# Reshaping a Minibinder on a TerD Family Protein, Substitution by Substitution

## The surface and the starting design

The target is a TerD family protein from Betaproteobacteria, and the sequence used here may be only one of its domains. The binder covers a mixed surface: a short strand and several loops, one face of a helix, and part of the proline- and alanine-rich tail. Acidic side chains are scattered among exposed aromatic and aliphatic ones, so the site offers both charge and grease. The binder is a 65-residue minibinder that lays its strands across this patch. Every structure and every outcome below comes from computation; no experiment has tested any of them.

Target sequence: MENLARGQRLPLSNIIAGNTVRVGLHGQGLNLDFACFGLDAQGKLSDERYMIFFNQVMSPCGGISLAGVANDLHSFQFELANIPQTIDRIVITTSIDGPGIMSQLQSGYLLLLDHATEKARFAFSGADFNAEKAVMLAEFYRKDGLWRFMTIGQGFNGGLDALVTHFGGSLAEPAPAPAPAPAPAPAPAPA

Starting binder sequence: DEEEIEEYEPRIIYIFRSPEGDGFIYLFKFRNRKRNSRLYVRILVTDDGDIYLINATYYEDRRRR

The two are predicted to dock like this:
Amino acid sequence: MENLARGQRLPLSNIIAGNTVRVGLHGQGLNLDFACFGLDAQGKLSDERYMIFFNQVMSPCGGISLAGVANDLHSFQFELANIPQTIDRIVITTSIDGPGIMSQLQSGYLLLLDHATEKARFAFSGADFNAEKAVMLAEFYRKDGLWRFMTIGQGFNGGLDALVTHFGGSLAEPAPAPAPAPAPAPAPAPA
Amino acid sequence: DEEEIEEYEPRIIYIFRSPEGDGFIYLFKFRNRKRNSRLYVRILVTDDGDIYLINATYYEDRRRR
């Protein structure tokens, strides 16, 4: 098991034997959401189906998926051989839902797993942040045709929407599209 | 109840060009503070102005604050 420092870069083959990697995520002291973004070579979310989180649990290629939650560990699975060349980076993020700022985080970590075996860990805490509400934690990226891993730890004050703006450029043109009146709360969704 | 100050404010999470090129994808978030829950709604608004529901996902938060 390796302890990763912020900004550390390594070939994924140093820690994962095959093309399947699982990432486990945990945070204590805040209500954290986790999401993965598959980005193009310009660092943009060019296909919104590559934002993987609770509302969208699998990428079109099947290579990024939300594996579930067990013992407060949120897991994503990556089948890297399935990732199309149009996706150059896969960024793993966290954001606070509701009140709070990242400096209030008691503890958190990202695990890299080969199947069920923890191979590496990136720990973070509120001491690493100030008033941020979202963080880019780490990424998989391609170099010379091979997948590599990098820890990041870059925070954003605007939460999840700031992350999406960062990856999409300008989503902030919302004025032309009115907020439609969607169906009521899902309680009456029977057939 | 209409009299509550509790906010059912729609919030746009993102607007992206549809991968099929036929319109724009909107992801909305609706928060119910009384129930500590969220509703995410994903729609396609086509270039012709038609609106299609892609999915809706309900999420009830645990008390961890």

The target's acidic residues are Asp33, Glu48, Asp97 and Asp161. Its greasy residues include Phe53, Phe54, Leu160 and Val164, and its tail contributes prolines and alanines from about Pro176 to Pro188. In the starting design, the binder's Arg11 pairs with Asp161, Lys29 and Arg31 with Asp97, Arg38 with both Asp33 and Asp97, and Arg42 with Glu48. Each variant below is compared with the current lead, which at first is this starting design.

## Phe30→Met + Tyr58→Asn

As a result of Phe30→Met + Tyr58→Asn, predicted affinity holds at about the same level, and the starting design remains the current lead. Phe30, on the binder's second strand, packs against the target's Pro182 in the tail; Met30 has no steady contact. Tyr58, on the fourth strand, touches nothing consistently, and neither does Asn58. The contact with Pro182 therefore seems to contribute little, though a paired test cannot rule out two effects that cancel.

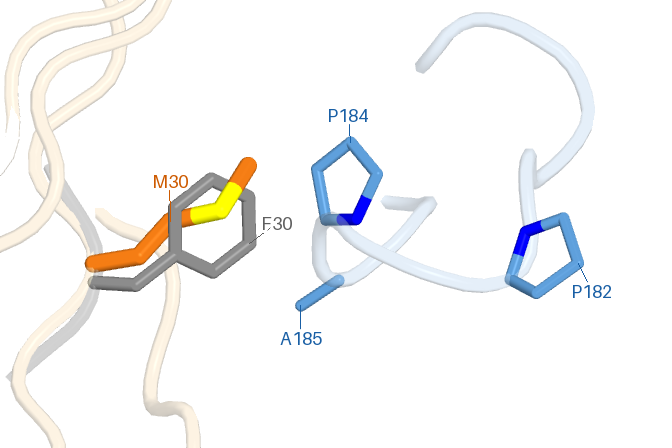
Phe30→Met on the binder, with the old side chain in gray, the new one in orange, and the target's Pro182, Pro184 and Ala185 in blue. Dashes in these pictures mark polar contacts in a single prediction; the description keeps to bonds found in a majority of the models.

## Lys29→Arg + Arg42→Met + Ile43→Leu

Against the current lead, the Lys29→Arg + Arg42→Met + Ile43→Leu variant is predicted to lose on affinity, and it is set aside. In the lead, the binder's Lys29 forms a salt bridge with the target's Asp97. Arg42, on the third strand, has a salt bridge with Glu48, a hydrogen bond to the target's Asn55 and packing against Gln56. Ile43 makes no steady contact. The model finds no reliable placement for the variant, so its new contacts cannot be read. One likely factor is that methionine, being uncharged, cannot replace arginine's pairing with Glu48, but the three substitutions are not separated.

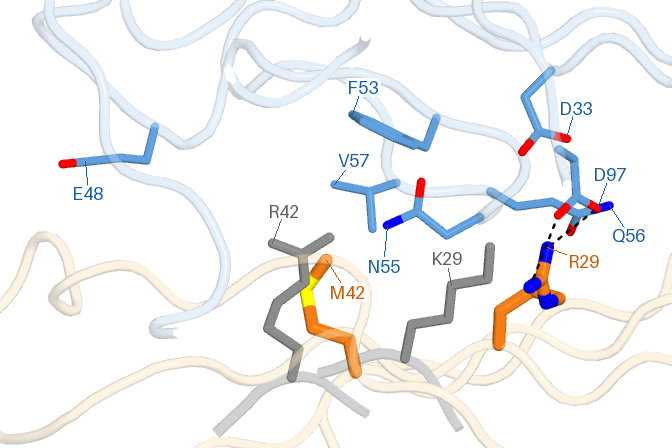
Arg42→Met and Lys29→Arg on the binder, near the target's Asp33, Glu48, Phe53, Asn55, Gln56, Val57 and Asp97.

## Tyr26→Phe

From what the model says, Tyr26→Phe likely has no real effect on binding, and the current lead is unchanged. Tyr26 lies on the second strand and packs against the target's Ala177. Phe26 loses that steady contact, and the neighboring Phe30 also lets go of Pro182. Since the prediction barely moves, these tail contacts appear to be worth little in this design.

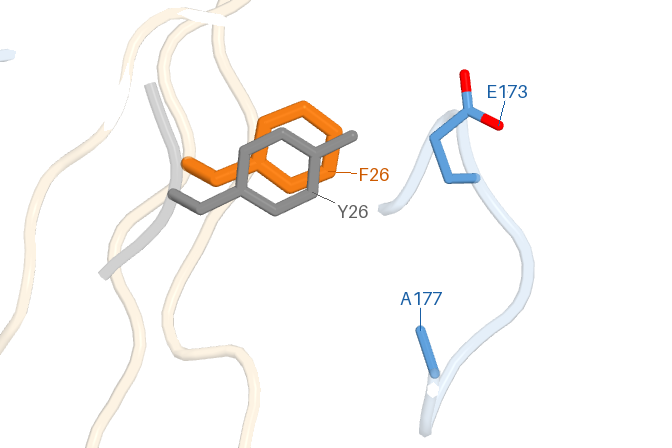
Tyr26→Phe on the binder, beside the target's Glu173 and Ala177.

## Ile15→Ala

Should Ile15→Ala be made, recognition of the target is expected to continue much as before, so the lead stays in place. Ile15, on the first strand, only grazes the target's Leu171. With alanine there, the binder's backbone at this position forms a hydrogen bond with the backbone of Ser170, while Phe30 again loses Pro182. The original side chain has little contact to give up, which may be why trimming it costs so little.

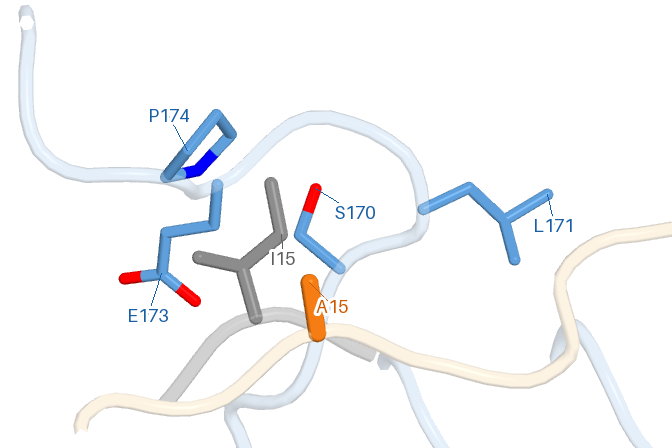
Ile15→Ala on the binder, near the target's Ser170, Leu171, Glu173 and Pro174.

## Phe16→Met + Glu20→His + Leu27→Ile

The predicted change in binding for Phe16→Met + Glu20→His + Leu27→Ile is a decrease, and none of the three is carried forward. Phe16, on the first strand, packs against the target's Leu45, Glu48, Val164 and Gly168. Leu27, on the second, packs against Phe53, while Glu20 sits in a loop without steady contact. The variant's pose is too uncertain to show what replaces these contacts, and nothing here identifies which substitution does the harm.

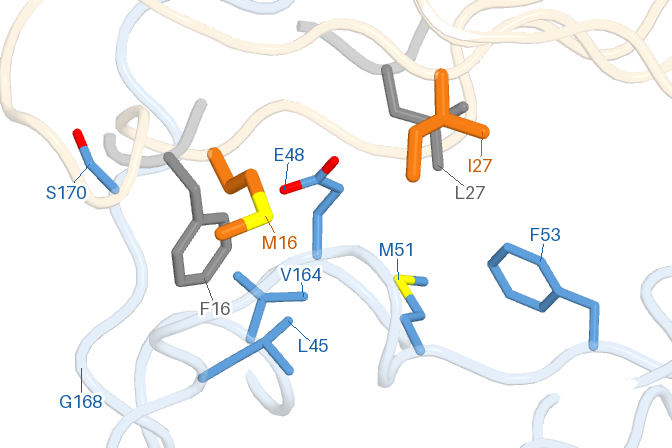
Phe16→Met and Leu27→Ile on the binder, near the target's Leu45, Glu48, Met51, Phe53, Val164, Gly168 and Ser170.

## Arg42→Phe + Tyr59→Trp

As a result of Arg42→Phe + Tyr59→Trp, affinity is predicted to decrease, and the lead stands. Arg42 again gives up its salt bridge with Glu48, its hydrogen bond to the target's Asn55 and its packing on Gln56. Tyr59, on the fourth strand, packs against Phe54 in the lead. No trustworthy pose emerges for the variant. Phenylalanine, like methionine, has no charge to offer Glu48, which may contribute to the loss; the role of Trp59 remains open.

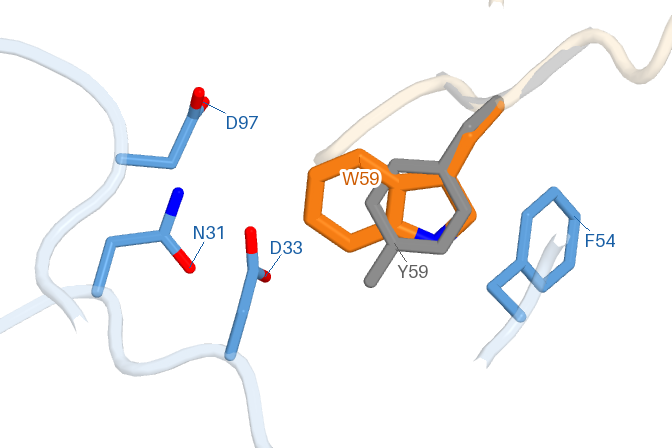
Tyr59→Trp on the binder, with the variant laid onto the earlier design's pose, near the target's Asn31, Asp33, Phe54 and Asp97.

## Phe16→Met + Asp61→Arg

Against the current lead, the Phe16→Met + Asp61→Arg variant is predicted to win on affinity, and it becomes the new lead with both substitutions. Met16 keeps the contacts with the target's Leu45 and Glu48 but exchanges Val164 and Gly168 for Ser46 and Gly169. On the fourth strand, Asp61 hydrogen-bonds to Asn31 yet lies close to Asp97, another negative charge. Arg61 packs on Asn31 and forms a salt bridge with Asp33. The whole pose shifts: Arg31 gains packing on Gly98, and Pro19 loses Asp47. Replacing a like-charge clash with an attraction is a plausible contributor, but the pair is not tested apart.

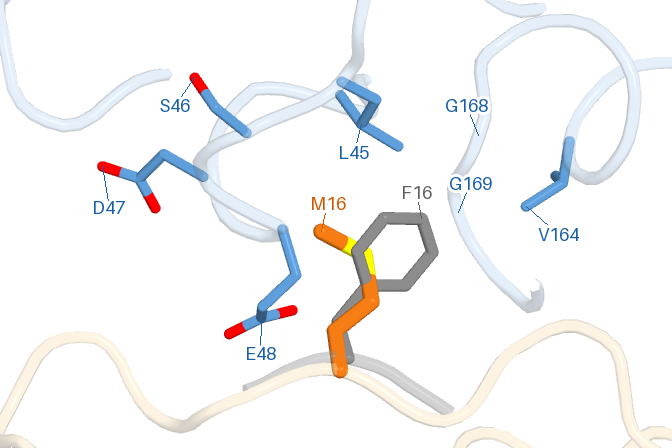
Phe16→Met on the binder, near the target's Leu45, Ser46, Asp47, Glu48, Val164, Gly168 and Gly169.

## Tyr59→Gln

From what the model says, Tyr59→Gln likely enhances binding, and the variant becomes the current lead. Tyr59 packs against the target's Phe54, and Gln59 does the same. Elsewhere, the binder's Pro19 regains its packing on Asp47. As a single substitution, this one can take credit for the predicted gain, but the contacts do not clearly explain it: a polar side chain simply appears to serve here at least as well as an aromatic one.

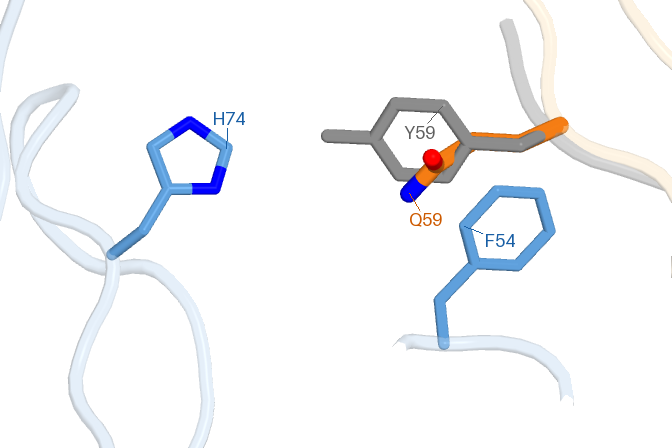
Tyr59→Gln on the binder, beside the target's Phe54 and His74.

## Ile25→Val

Should Ile25→Val be made, recognition of the target is expected to continue essentially unaltered, so isoleucine stays in the lead. Ile25, on the second strand, packs against the target's Glu48, and Val25 keeps that contact. Arg42 also gains a hydrogen bond to Gln56. Valine is only slightly smaller than isoleucine, which may be why the design absorbs the change here.

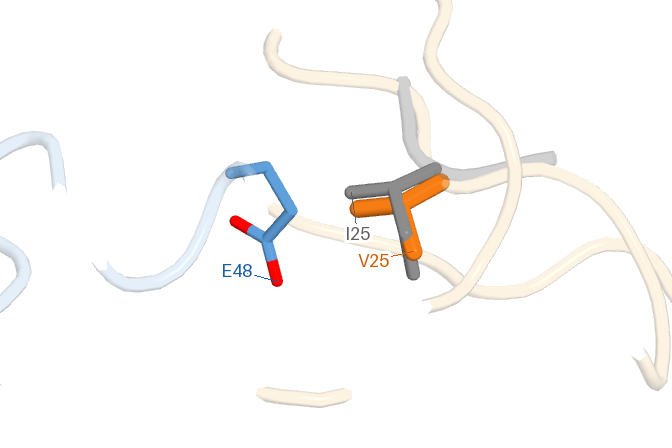
Ile25→Val on the binder, beside the target's Glu48.

## Tyr8→Trp

The predicted change in binding for Tyr8→Trp is close to none, and the lead keeps its tyrosine. Tyr8 sits in a loop near the start of the binder and makes only slight contact with the target's Pro184. Trp8 has no steady contact at all, and Arg38 loses its packing on Asp97. The larger aromatic ring evidently finds no new hold on the tail, at least in this model.

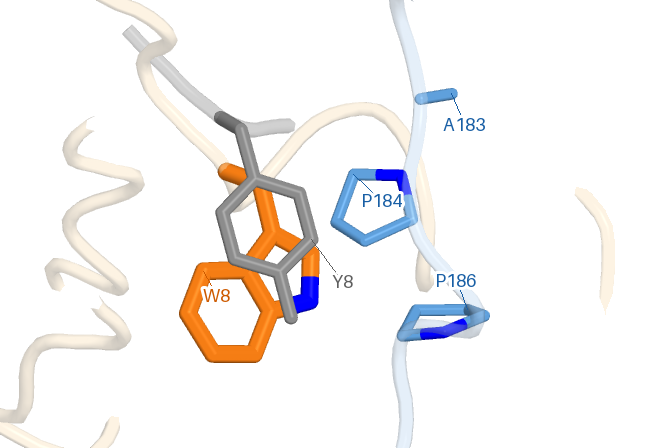
Tyr8→Trp on the binder, near the target's Ala183, Pro184 and Pro186.

## Glu2→Tyr + Tyr14→Leu

As a result of Glu2→Tyr + Tyr14→Leu, affinity is predicted to increase, and both substitutions enter the new lead. Position 2 lies in a loop and has no steady contact before or after. On the first strand, Tyr14 hydrogen-bonds to the target's Glu48 and packs on Glu48, Met51 and Val164; Leu14 keeps only the packing on Glu48 and Val164. Nearby, the backbone of Ile15 gains a hydrogen bond with the backbone of Gly169, and Met16 adds packing on Ser46 and Asp47, while Tyr40 loses Leu160. The better-placed neighbors may outweigh the lost hydrogen bond, though the share owed to Tyr2 is unknown.

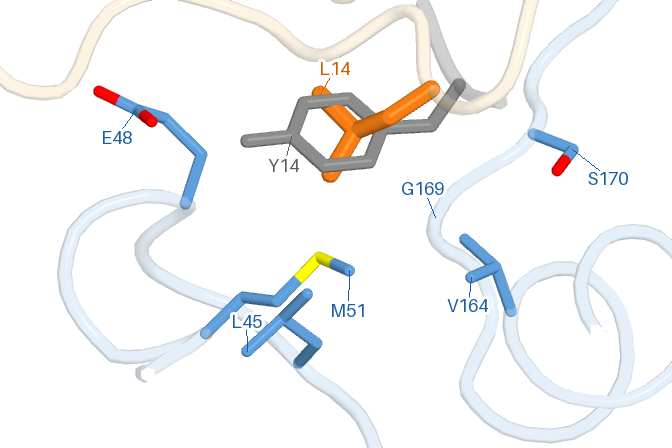
Tyr14→Leu on the binder, near the target's Leu45, Glu48, Met51, Val164, Gly169 and Ser170.

## Arg11→Lys + Arg31→Tyr

Against the current lead, the Arg11→Lys + Arg31→Tyr variant is predicted to tie on affinity, so neither substitution is adopted. Lys11, on the first strand, keeps the salt bridge with the target's Asp161 and adds packing against it. Tyr31, on the second, keeps Gly98 but gives up arginine's salt bridge and packing with Asp97. Lys29 also pairs with Asp97 in the lead, which may soften that loss.

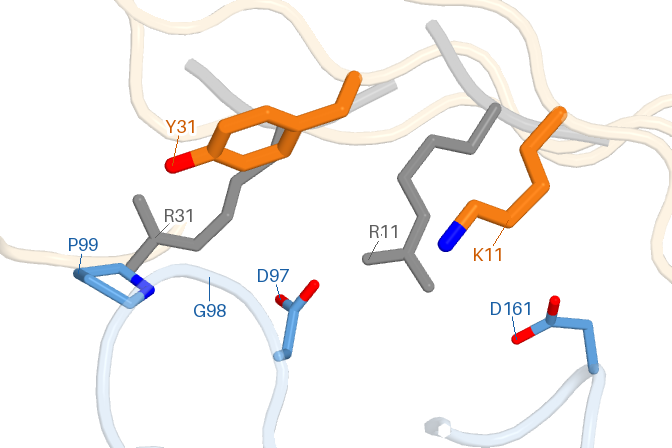
Arg31→Tyr and Arg11→Lys on the binder, near the target's Asp97, Gly98, Pro99 and Asp161.

## Ile5→Leu + Ile25→Val + Lys29→Arg

From what the model says, Ile5→Leu + Ile25→Val + Lys29→Arg likely diminishes binding, and the lead is retained. Position 5, in a loop, has no steady contact with either residue. Val25 still packs on the target's Glu48, but Arg29 loses the salt bridge that Lys29 makes with Asp97. Tyr8 gains Pro186, while Leu14 loses Val164, Leu27 loses Met51, and the backbone hydrogen bond between Ile15 and Gly169 disappears. The lost charge pairing and looser packing both fit the result, but the group does not reveal which substitution matters.

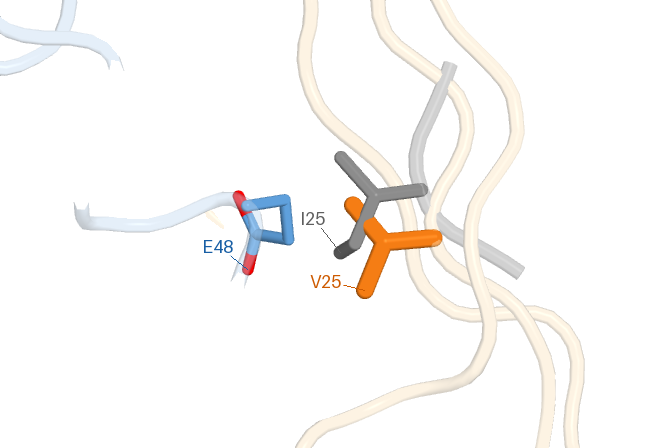
Ile25→Val on the binder, beside the target's Glu48.

## Arg11→Lys + Lys29→Arg + Arg33→Glu

Should Arg11→Lys + Lys29→Arg + Arg33→Glu be made, recognition of the target is expected to improve, and all three substitutions join the new lead. Lys11 again holds its salt bridge with the target's Asp161 and packs on it. Arg29 has no steady contact, in place of lysine's pairing with Asp97. Glu33, in a loop, lightly touches Gly98 and Pro99, where Arg33 has no steady contact. Tyr40 regains Leu160, and Tyr58 now packs on Pro188. These gains lie away from the substituted positions, so the contacts do not show which change brings the improvement.

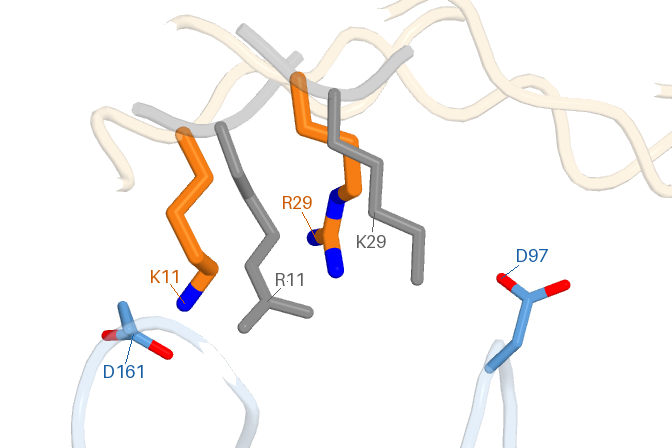
Arg11→Lys and Lys29→Arg on the binder, near the target's Asp97 and Asp161.

## Ile25→Val, in the new lead

The predicted change in binding for Ile25→Val, now tried in the new lead, is a decrease, and isoleucine stays. Val25 still packs on the target's Glu48, but Lys11 loses its packing on Asp161, Leu14 loses Val164, and the backbone of Ile15 loses its hydrogen bond with Gly169. The same substitution is neutral in an earlier lead, so its cost appears to depend on the surrounding design; a slightly smaller side chain may support this version's neighbors less well.

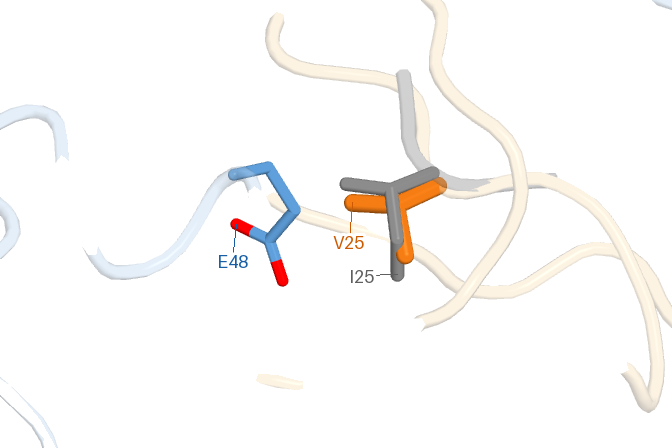
Ile25→Val on the binder in the later lead, beside the target's Glu48.

## Leu14→Glu + Tyr26→Phe + Tyr40→Arg

As a result of Leu14→Glu + Tyr26→Phe + Tyr40→Arg, affinity is predicted to decrease by a large margin, and the lead is untouched. In the lead, Leu14 packs on the target's Glu48 and Val164, Tyr26 on Pro180, and Tyr40, on the third strand, on Phe53, Phe54, Asn55 and Leu160. The model gives no dependable pose for the variant. Glu14 would bring a negative charge toward Glu48, a likely source of repulsion, but the three changes cannot be ranked.

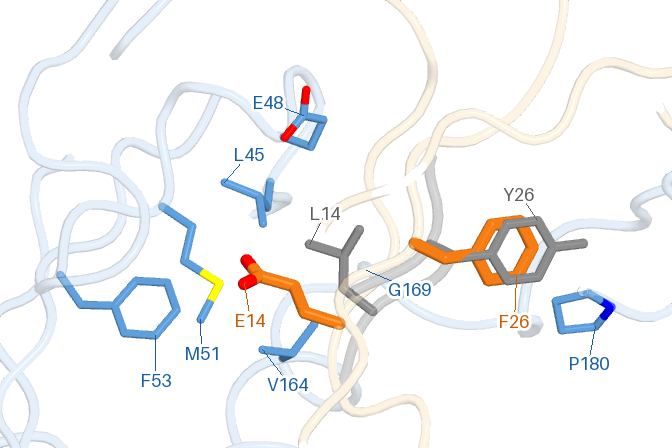
Leu14→Glu and Tyr26→Phe on the binder, with the variant laid onto the earlier design's pose, near the target's Leu45, Glu48, Met51, Phe53, Val164, Gly169 and Pro180.

## Arg42→His + Tyr58→Met

Against the current lead, the Arg42→His + Tyr58→Met variant is predicted to lose heavily on affinity, and it is not adopted. Arg42 holds its salt bridge with the target's Glu48, its hydrogen bond to Asn55 and its packing on Gln56; Tyr58 packs on Pro188. The variant's placement is again unreliable. Histidine is shorter than arginine and mostly uncharged near neutral pH, so it is probably a weaker partner for Glu48, though Met58 may share the blame.

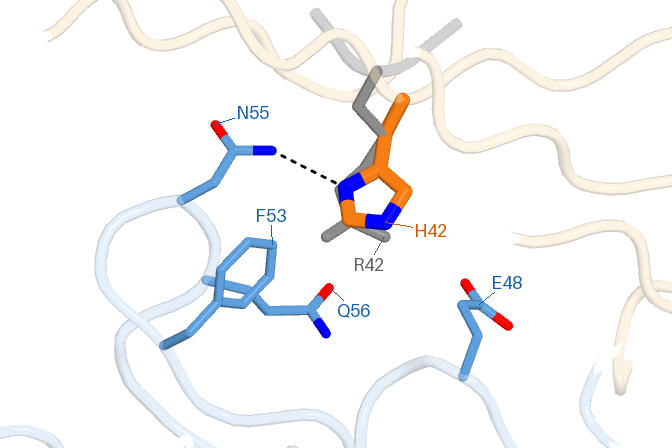
Arg42→His on the binder, near the target's Glu48, Phe53, Asn55 and Gln56.

## The best design

The best design overall is the lead formed by Arg11→Lys + Lys29→Arg + Arg33→Glu, which also carries Glu2→Tyr, Tyr14→Leu, Phe16→Met, Tyr59→Gln and Asp61→Arg. It is predicted to bind far better than the starting design, and the model places its interface with confidence.

Best binder sequence: DYEEIEEYEPKIILIMRSPEGDGFIYLFRFRNEKRNSRLYVRILVTDDGDIYLINATYQERRRRR

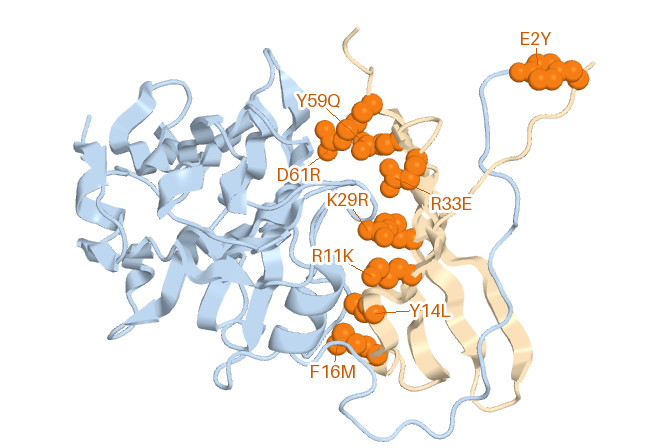
The whole final complex, with the target in pale blue, the binder in pale orange, and the side chains that differ from the start shown as orange spheres.

## What this target wants from a binder

The predictions favor positive charge opposite the target's acidic residues. Arginine at position 42 has the strongest case: methionine, phenylalanine and histidine all accompany losses there, though always alongside other substitutions. Lysine at 11 serves Asp161 well. Arginine at 61 meets Asp33 and Asp97 in the best design, where aspartate had faced a like charge, but its benefit is seen only together with Met16. Arg38 spans the same two acids and is never varied. Position 31 is more forgiving, and arginine at 29 appears in both a losing and a winning group.

Between the charges, the site favors fitted, mostly greasy side chains: leucine at 14, isoleucine at 25, leucine at 27 and tyrosine at 40. Only the isoleucine is tested alone, and valine there ranges from neutral to harmful. Methionine at 16 appears in both a losing and a winning group, so its value depends on context. Glutamine at 59 is predicted to help on its own, a reminder that an aromatic ring is not always the best partner for Phe54.

Contacts with the proline- and alanine-rich tail look less decisive, since changes at 8, 26 and 30 can leave the prediction almost level. What to avoid is clearer: losing the positive charge at 42, placing negative charge near Glu48 or Asp97, and assuming that a substitution harmless in one version of the design will stay harmless in the next.